Interviewer: The starting design is a nanobody against a phage gp6-like head-tail connector protein.

Target sequence: MRLVTPATEEPVTVVAARRWARVDEGELDENVALCIQAAREKAEHTTGRRFITQTWAIAVKAGQRVVLHDLMPVQSVTLGGEAVDIEEGLPAEVVVPADGELRVTCGYGNAATVPAGIKMWIMQRLGYYLENRQALLHAMGSGQQLEPPRDFVDGLLDPYLIPRC

Starting nanobody: DVQLVESGGGLVQAGGSLRLSCAASGFTISDYLMYWGRQAPGKGREWVSGISYGDNPAAYASSVKGRFTISRDNAKNTLYLQMNNLKPEDTALYYCARFDPNAEDEADVEYWGQGTQVTVSS

Predicted structure:
């Protein structure tokens, strides 16, 4: 699956993240942005969702059933520019009518429309990442996940979880 | 203008309960991330509990989980913190805050009230 139109922002701003985490005035904005990105990617992976509007392409064959896990919430699905019927669910599914490239537009919209519980989780997690930035960089480079000590905010994502069968 | 006015603090014995209120004006609390923080004498500010828009679950600091409950009444535009099984270490100035995770201007990121004092005696 191929990214066609990337998200152009994060669910929370660097300014807000700096205030929430009480980041020293000497901390670079790009370091804060990296921690926001890491927290967002973790939340997207945990929930099976994309938060900011983005479009992905999938090569498909006629009659194929595509399960849109990791592309929720679905906004639209097209094939060759024509709308494709979406079978609603968690996750949504599509039966592909022809060979081609399926275009899936997903997300909650812009940063303002991302659910607040997701934003709160991101802010709590990025605080930990900012304090542990060297460990975060290592984990990201190796494909590992940096997990904080148990914290209370993990339940904030529960309403957004999409089960994998 | 944005205003947050806390009330309901006081002196209480250990094991007791208090309910804090935060009356908001100048904005609708259901449109923002709201939280309670506290500051004990000689210590920095500590985040206590937050609540998001809609029916999203609340979040709690580990030190208060199971003892404190955050809630809101959208009709009264008021945030609450029910504090049960209070301990001397809960003694602090408690304040409510409005937080905008999408603010682009530092001045708009956070608003907080004057606070209400909670003192828990042993």
């Amino acid at each position: 699956m191929r990214l066609v139109t990337p998200a152009t922002e994060e669910p929370v701003t660097v300014v807000a993240a700096r205030r929430w985490a009480r980041v020293d005035e000497g901390e670079l904005d790009e370091n804060v942005a990296l921690c926001i990105q890491a927290a967002r990617e973790k939340a997207e992976h945990t929930t099976g969702r994309r938060f900011i509007t983005q479009t992905w392409a999938i090569a498909v064959k006629a009659g194929q059933r595509v399960v849109l896990h990791d592309l929720m919430p679905v906004q639209s699905v097209t094939l060759g520019g024509e709308a494709v019927d979406i079978e609603e669910g968690l996750p949504a599914e599509v039966v592909v009518p022809a060979d081609g490239e399926l275009r899936v537009t997903c997300g909650y919209g812009n940063a303002a429309t991302v659910p607040a519980g997701i934003k709160m989780w991101i802010m709590q997690r990025l605080g930990y990442y900012l304090e542990n930035r060297q460990a975060l960089l290592h984990a990201m480079g190796s494909g590992q996940q940096l997990e904080p000590p148990r914290d209370f905010v993990d339940g904030l994502l529960d309403p957004y979880l999409i089960p994998r069968c | 203008d944005v205003q947050l006015v806390e009330s309901g603090g006081g002196l209480v014995q250990a094991g007791g309960s208090l309910r804090l209120s935060c009356a908001a004006s100048g904005f609708t609390i259901s449109d923002y991330l709201m939280y309670w923080g506290r500051q004990a004498p000689g210590k920095g500010r500590e985040w206590v509990s937050g609540i998001s828009y809609g029916d999203n679950p609340a979040a709690y600091a580990s030190s208060v989980k199971g003892r404190f409950t955050i809630s809101r009444d959208n009709a009264k535009n008021t945030l609450y913190l029910q504090m049960n099984n209070l301990k001397p270490e809960d003694t602090a100035l408690y304040y409510c805050a409005r937080f905008d995770p999408n603010a682009e201007d530092e001045a708009d990121v956070e608003y907080w009230g004057q606070g209400t004092q909670v003192t828990v005696s042993s």

How does it sit?

Designer: All structures and effects here come from comparing computed models, with nothing measured. Numbering is sequential along each chain, following no antibody scheme.

The binder's CDR3 lays Phe99 against target Ala16, Trp20 and Met123, then runs past target residues 11 to 13. Binder Tyr35 and Trp47 also meet that tryptophan, and binder Leu33 rests on target Met120. CDR2 covers target Ala116, Leu156, Pro159 and Tyr160.

Interviewer: Binder Pro101 packs against target Val12, Lys119 and Met123, and shares a backbone hydrogen bond with target Thr13. True or false: isoleucine in place of Pro101 is predicted to favor binding.

Designer: False; it is predicted to disfavor binding. The variant has no reliable placement, so its contacts are unknown. Proline's ring may hold CDR3 in shape for that backbone pairing.

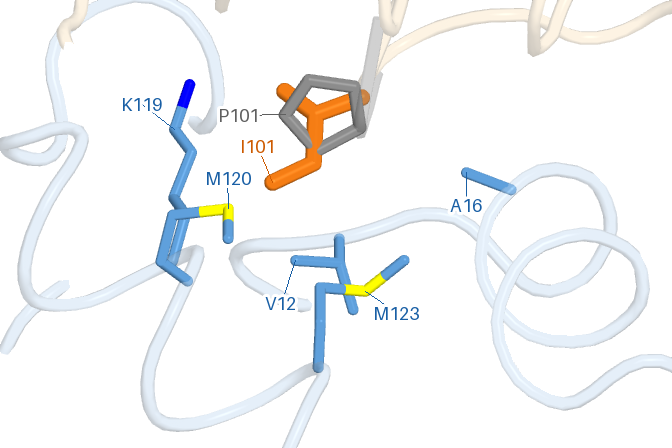
Isoleucine in place of Pro101, with the old side chain gray, the new one orange, and target residues including Val12, Lys119 and Met123 blue. Each close-up shows one of several predicted models, with close polar atoms joined by dashes; the text follows the consensus of the predictions, so the two can differ.

Interviewer: How would you classify asparagine in place of that same Pro101: affinity-enhancing, affinity-reducing or neutral?

Designer: Strongly affinity-reducing in the prediction, again with an uncertain pose. Asparagine also lacks the ring, and its polar amide probably suits the greasy surroundings less than isoleucine does. Proline stays.

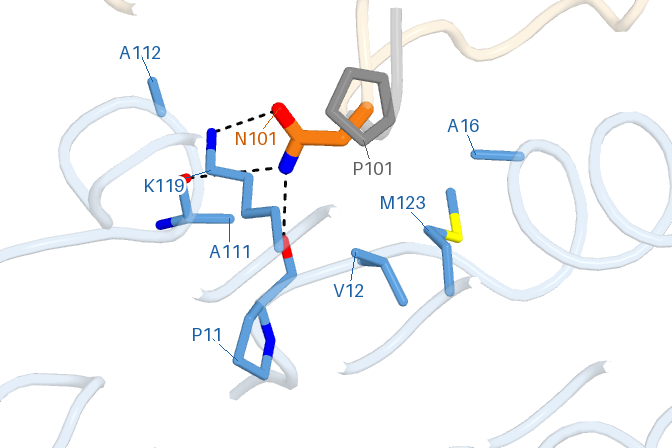
Asparagine in place of Pro101, near target Val12, Lys119 and Met123.

Interviewer: One variant puts serine in place of Asp31, leucine in place of Pro57, glutamine in place of Asn102 and alanine in place of Val109. Asp31 has no steady contact, Pro57 touches target Pro159, and Val109 meets target Val15, Ala16 and Arg19. Asn102 touches target Ala111 and hydrogen-bonds to target Lys119 and the Pro11 backbone. What does this do to the strength of the complex?

Designer: It strengthens the modelled complex, and this becomes the working design. Leu57 adds target Leu156 to its packing. Gln102 adds target Ala112 but loses the Lys119 bond, Ala109 keeps only target Arg19, and Ser31 remains unengaged. Elsewhere, binder Tyr53 gains a hydrogen bond to target Lys119, and binder Asp55 bonds to target Tyr160 and the Gly117 backbone. CDR2 may be better seated, but no single mutation can take the credit.

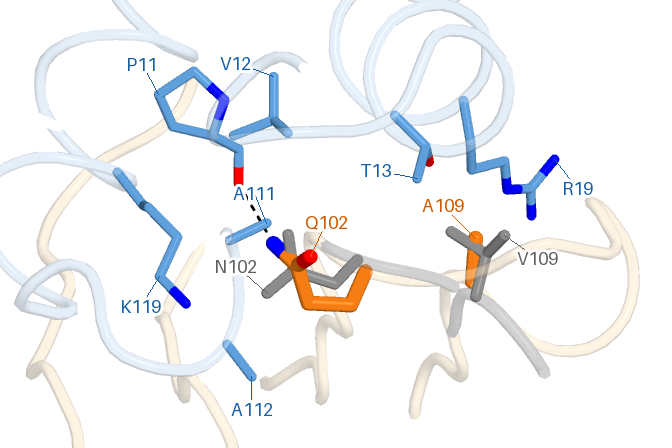
Glutamine in place of Asn102 and alanine in place of Val109, with target Pro11, Arg19, Ala111, Ala112 and Lys119.

Interviewer: Binder Ile51 only grazes target Met120. Will the target be bound less tightly with methionine in place of Ile51?

Designer: No, it is predicted to be bound more tightly, and the mutation is kept. Met51 makes the same glancing contact, so the contacts don't explain the gain.

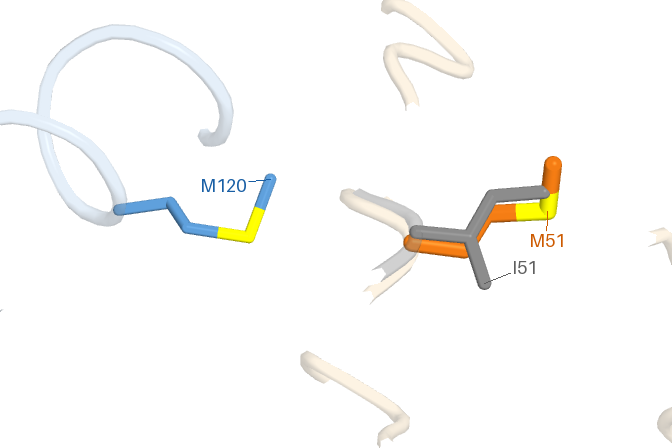
Methionine in place of Ile51, beside target Met120.

Interviewer: Binder Ala109 rests on target Arg19. True or false: glutamine in place of Ala109 should favor binding relative to the working design.

Designer: False; predicted binding is far poorer. Gln109 still meets Arg19, but binder Glu106 loses its own contact with that arginine. The longer side chain may crowd its neighbor away.

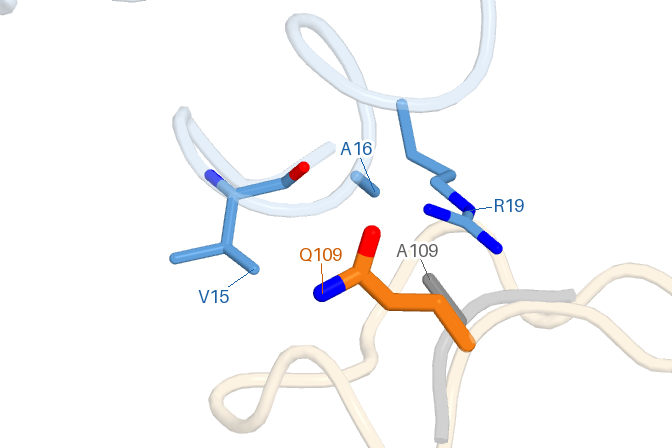
Glutamine in place of Ala109, with target Val15, Ala16 and Arg19.

Interviewer: Take tryptophan in place of Tyr53, lysine in place of Leu57, and aspartate in place of both Glu106 and Glu110. The tyrosine meets target Ala116 and Lys119, and the leucine target Leu156 and Pro159. Both glutamates lie against target Arg19, and Glu110 forms salt bridges with it and target Arg22. How do you classify this variant?

Designer: As sharply affinity-reducing in the model, which finds no convincing pose. The shorter acids may fall short of the arginines, and lysine brings charge to a nonpolar patch, but these effects can't be separated.

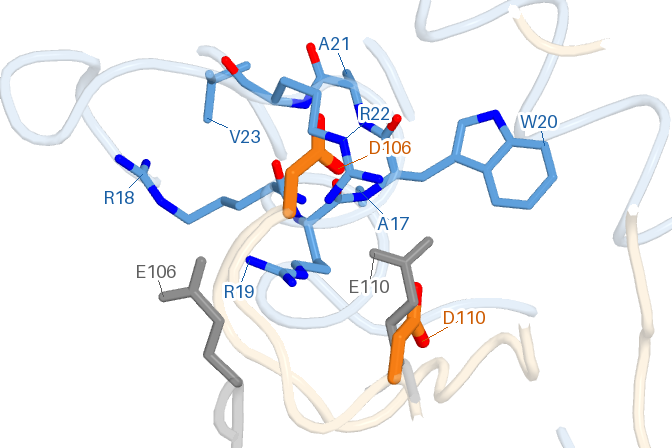
Aspartate in place of Glu106 and Glu110, overlaid on the earlier pose near target Arg19 and Arg22.

Interviewer: Now valine in place of Gly50, leucine in place of Ser52, tyrosine in place of Glu104 and aspartate in place of Glu110. Gly50 brushes target Met120, Ser52 sits on target Ala116, Glu104 skims target Thr13 and Val15, and Glu110 pairs with those arginines. What happens to the complex?

Designer: It is predicted to weaken greatly, and the binder's position becomes unclear. Added bulk at binder positions 50 and 52 could obstruct a close approach, though the other mutations may matter as much.

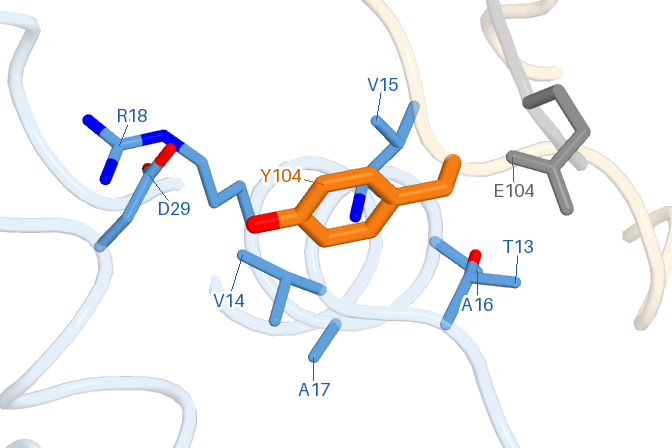
Tyrosine in place of Glu104, overlaid on the earlier pose near target Thr13 and Val15.

Interviewer: Binder Asp55 hydrogen-bonds to target Tyr160 and the Gly117 backbone. Is the target held less tightly with arginine in place of Asp55?

Designer: Yes, much less tightly by prediction, with no dependable pose. Aspartate can accept hydrogen bonds from a backbone amide and a hydroxyl at short range. Arginine, a long, positive donor, probably cannot substitute.

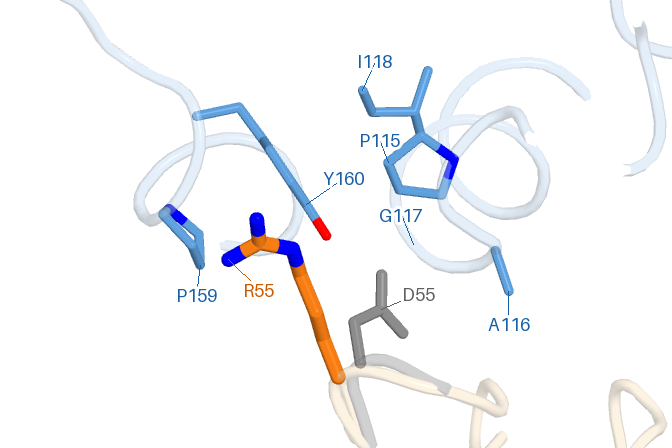
Arginine in place of Asp55, overlaid on the earlier pose near target Gly117 and Tyr160.

Interviewer: Consider arginine in place of Tyr53, phenylalanine in place of Leu57, glycine in place of Ala59 and threonine in place of Asp100. Tyr53 engages target Ala116 and Lys119, Leu57 and Ala59 share target Leu156, and Asp100 hardly reaches target Ala16. True or false: this should favor binding.

Designer: False; it is expected to disfavor binding heavily. No trustworthy contacts emerge. Arginine might repel target Lys119, and glycine gives up a packing methyl group, but neither is examined alone.

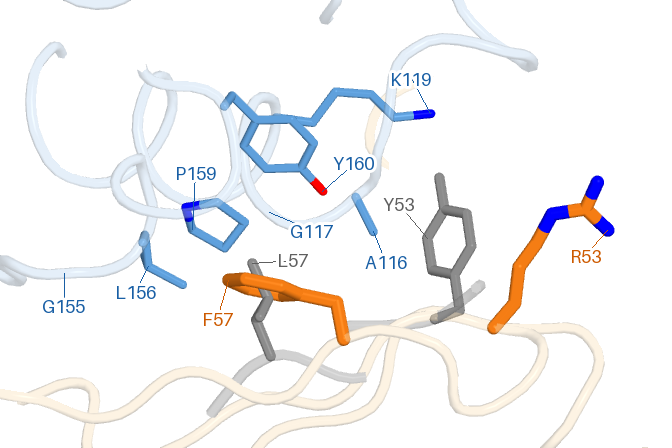
Phenylalanine in place of Leu57 and arginine in place of Tyr53, with target Ala116, Lys119, Leu156 and Pro159.

Interviewer: Another variant has tryptophan in place of Ser52, threonine in place of Leu57, and isoleucine in place of both Asp100 and Pro101. In that order, the old residues meet the target at Ala116, at Leu156 and Pro159, faintly at Ala16, and around Val12 and Thr13. Enhancing, reducing or neutral?

Designer: Markedly reducing for predicted affinity, with the pose unresolved. Isoleucine at 101 is already unfavorable in the starting design, so it plausibly contributes, perhaps alongside crowding from the tryptophan.

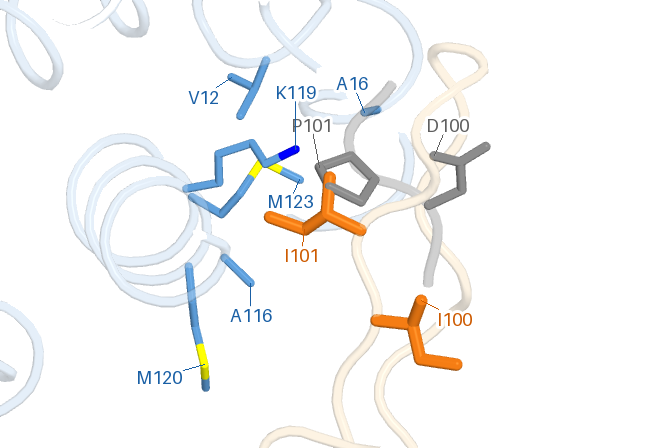
Isoleucine in place of Pro101 and Asp100, with target Val12, Ala16, Lys119 and Met123.

Interviewer: Binder Asn56 bonds to target Tyr160 in the starting design but has no stable contact in the working design. What does aspartate in place of Asn56 do to the complex?

Designer: It strengthens it in the prediction and joins the working design. Asp56 has no steady target partner either, so direct contacts leave the improvement unexplained.

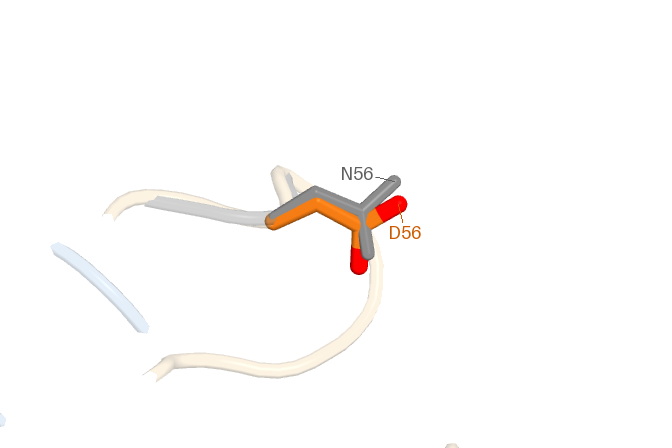
Aspartate in place of Asn56, with no target residue close enough to be drawn.

Interviewer: Suppose we have asparagine in place of Asp55, phenylalanine in place of Pro101, serine in place of Gln102 and valine in place of Ala109. Their target partners are now Gly117 and Tyr160 for the aspartate; Val12, Thr13 and Lys119 for the proline; Ala111, Ala112 and Lys119 for the glutamine; and Arg19 for the alanine. Will binding be looser?

Designer: Yes, far looser as modelled, and the binder can't be placed with confidence. Contacts in both CDR2 and CDR3 are at stake, and losing the proline is only one possible cause.

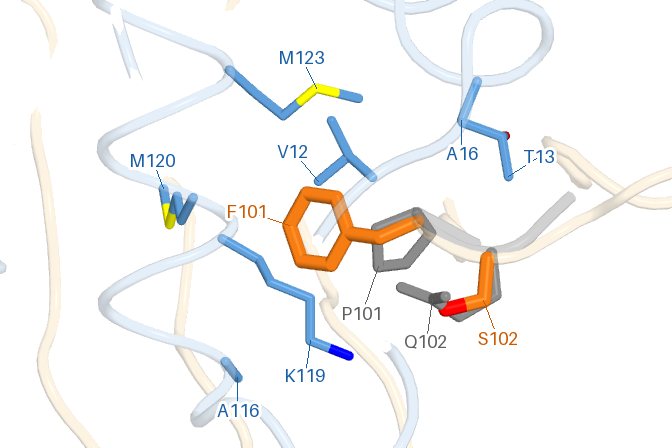
Phenylalanine in place of Pro101 and serine in place of Gln102, with target Val12, Thr13, Lys119 and Met123.

Interviewer: Binder Ser52 lies against target Ala116. True or false: phenylalanine in place of Ser52 is expected to favor binding.

Designer: False; computed binding is much worse. The ring touches target Ala116, Gly117, Met120 and Leu156, yet binder Asp55 loses its hydrogen bonds, and binder Tyr35 loses its bond to target Arg22. The bulk seems to wedge the surfaces out of register, so more packing at one position costs polar contacts elsewhere.

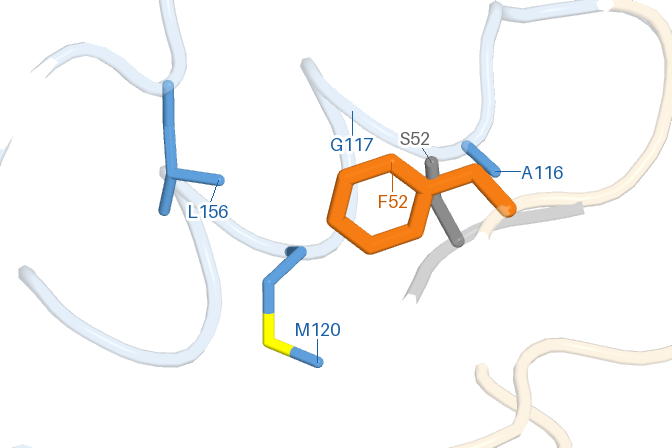
Phenylalanine in place of Ser52, among target Ala116, Gly117, Met120 and Leu156.

Interviewer: How would you classify glutamine in place of Asp55, the binder's link to target Gly117 and Tyr160?

Designer: Strongly affinity-reducing, the prediction says, with no settled pose. Glutamine can hydrogen-bond, but it is longer and uncharged. Together with the arginine result, that suggests the site needs short reach, negative charge or both.

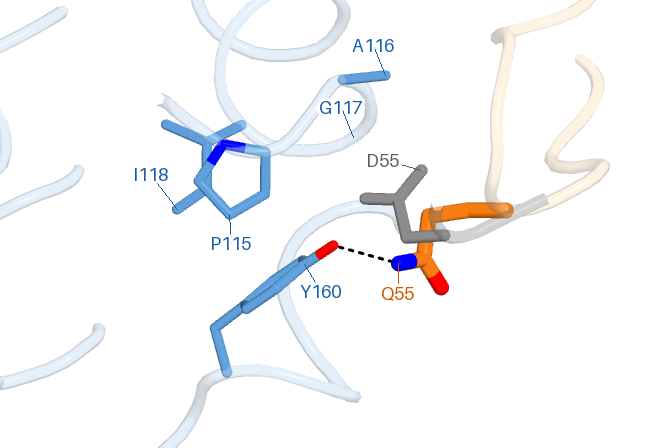
Glutamine in place of Asp55, with target Ala116, Gly117 and Tyr160.

Interviewer: Take asparagine in place of Tyr53, methionine in place of both Leu57 and Gln102, and glutamine in place of Glu110. Tyr53 and Gln102 hydrogen-bond to target Lys119, Leu57 covers target Leu156 and Pro159, and Glu110 touches target Arg19 while pairing with target Arg22. What becomes of the complex?

Designer: It is predicted to be much weaker, and its geometry is uncertain. Removing a salt bridge while changing the lysine's partners could be responsible, although no mutation is isolated.

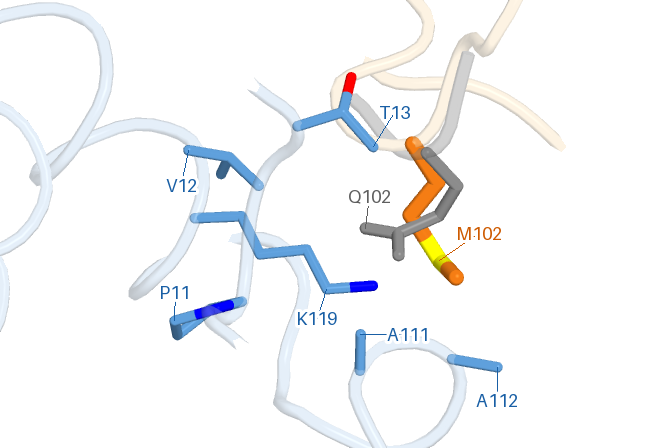
Methionine in place of Gln102, with target Ala111, Ala112 and Lys119.

Interviewer: Binder Glu106 leans on target Arg19. Will the target be bound less tightly with glutamine in place of Glu106?

Designer: Yes, far less tightly in the model, with no clear pose to inspect. Glutamine is nearly the same size, so charge probably matters beside this arginine-rich helix, even though Glu106 shows no salt bridge.

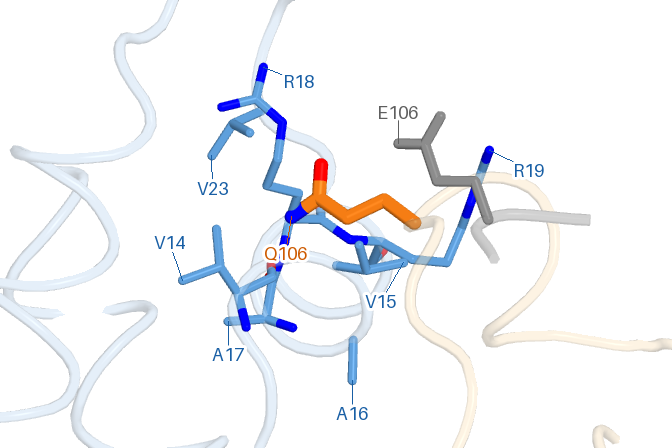
Glutamine in place of Glu106, overlaid on the earlier pose near target Val15, Arg18 and Arg19.

Interviewer: Consider leucine in place of Met51, tyrosine in place of Ser52, tryptophan in place of Asp100 and isoleucine in place of Ala103. Met51 and Asp100 lightly brush target Met120 and Ala16 respectively, Ser52 meets target Ala116, and the backbone of Ala103 bonds to target Thr13. True or false: this should favor binding.

Designer: False; predicted binding falls steeply, and no credible arrangement appears. Tyrosine may crowd position 52 as phenylalanine seems to, but the other mutations could contribute.

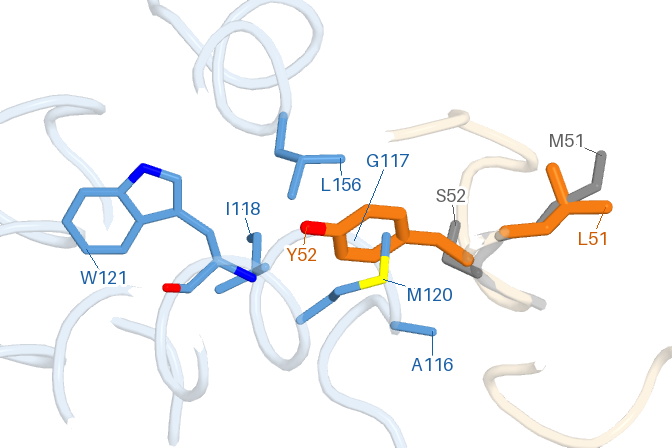
Tyrosine in place of Ser52 and leucine in place of Met51, overlaid on the earlier pose near target Ala116, Gly117, Met120 and Leu156.

Interviewer: Which design comes out best overall?

Designer: The one carrying Ser31, Met51, Asp56, Leu57, Gln102 and Ala109. It is predicted to bind far better than the start, with a confidently modelled interface.

Final nanobody: DVQLVESGGGLVQAGGSLRLSCAASGFTISSYLMYWGRQAPGKGREWVSGMSYGDDLAAYASSVKGRFTISRDNAKNTLYLQMNNLKPEDTALYYCARFDPQAEDEADAEYWGQGTQVTVSS

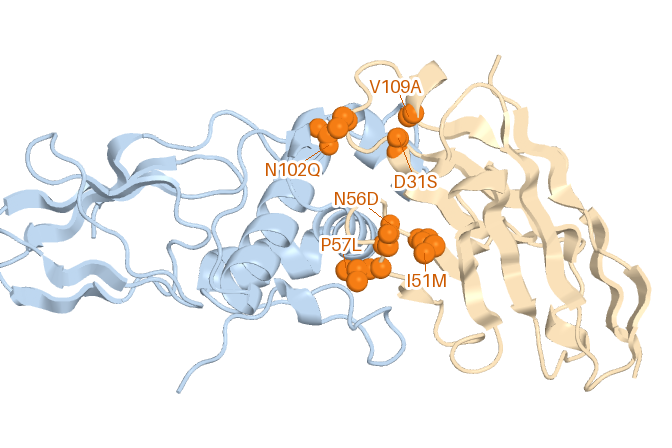
The whole final complex, with the target pale blue, the binder pale orange, and side chains that differ from the start as orange spheres.

Interviewer: So what does this target want from a binder?

Designer: The predictions favor an aromatic center, with binder Tyr35, Trp47 and Phe99 around target Trp20, although no variant probes those positions. In CDR3 they favor Pro101 beside the backbone pairing with target Thr13, a compact residue at 109, and an acidic Glu106 by target Arg19. Binder Glu110 supplies a salt bridge to target Arg22.

In CDR2 they favor a small Ser52 against target Ala116 and a short, acidic Asp55 at target Gly117 and Tyr160. Nonpolar Leu57 suits target Leu156 and Pro159, while binder Tyr53 and Gln102 hydrogen-bond to target Lys119. Those three, like Glu110, change only in combinations, so their individual worth is less certain. Binder Met51 and Asp56 help for reasons the contacts don't reveal.

The predictions argue against replacing binder Pro101, putting a large ring at 52 or a long side chain at 109, and giving up the acids at 55 and 106.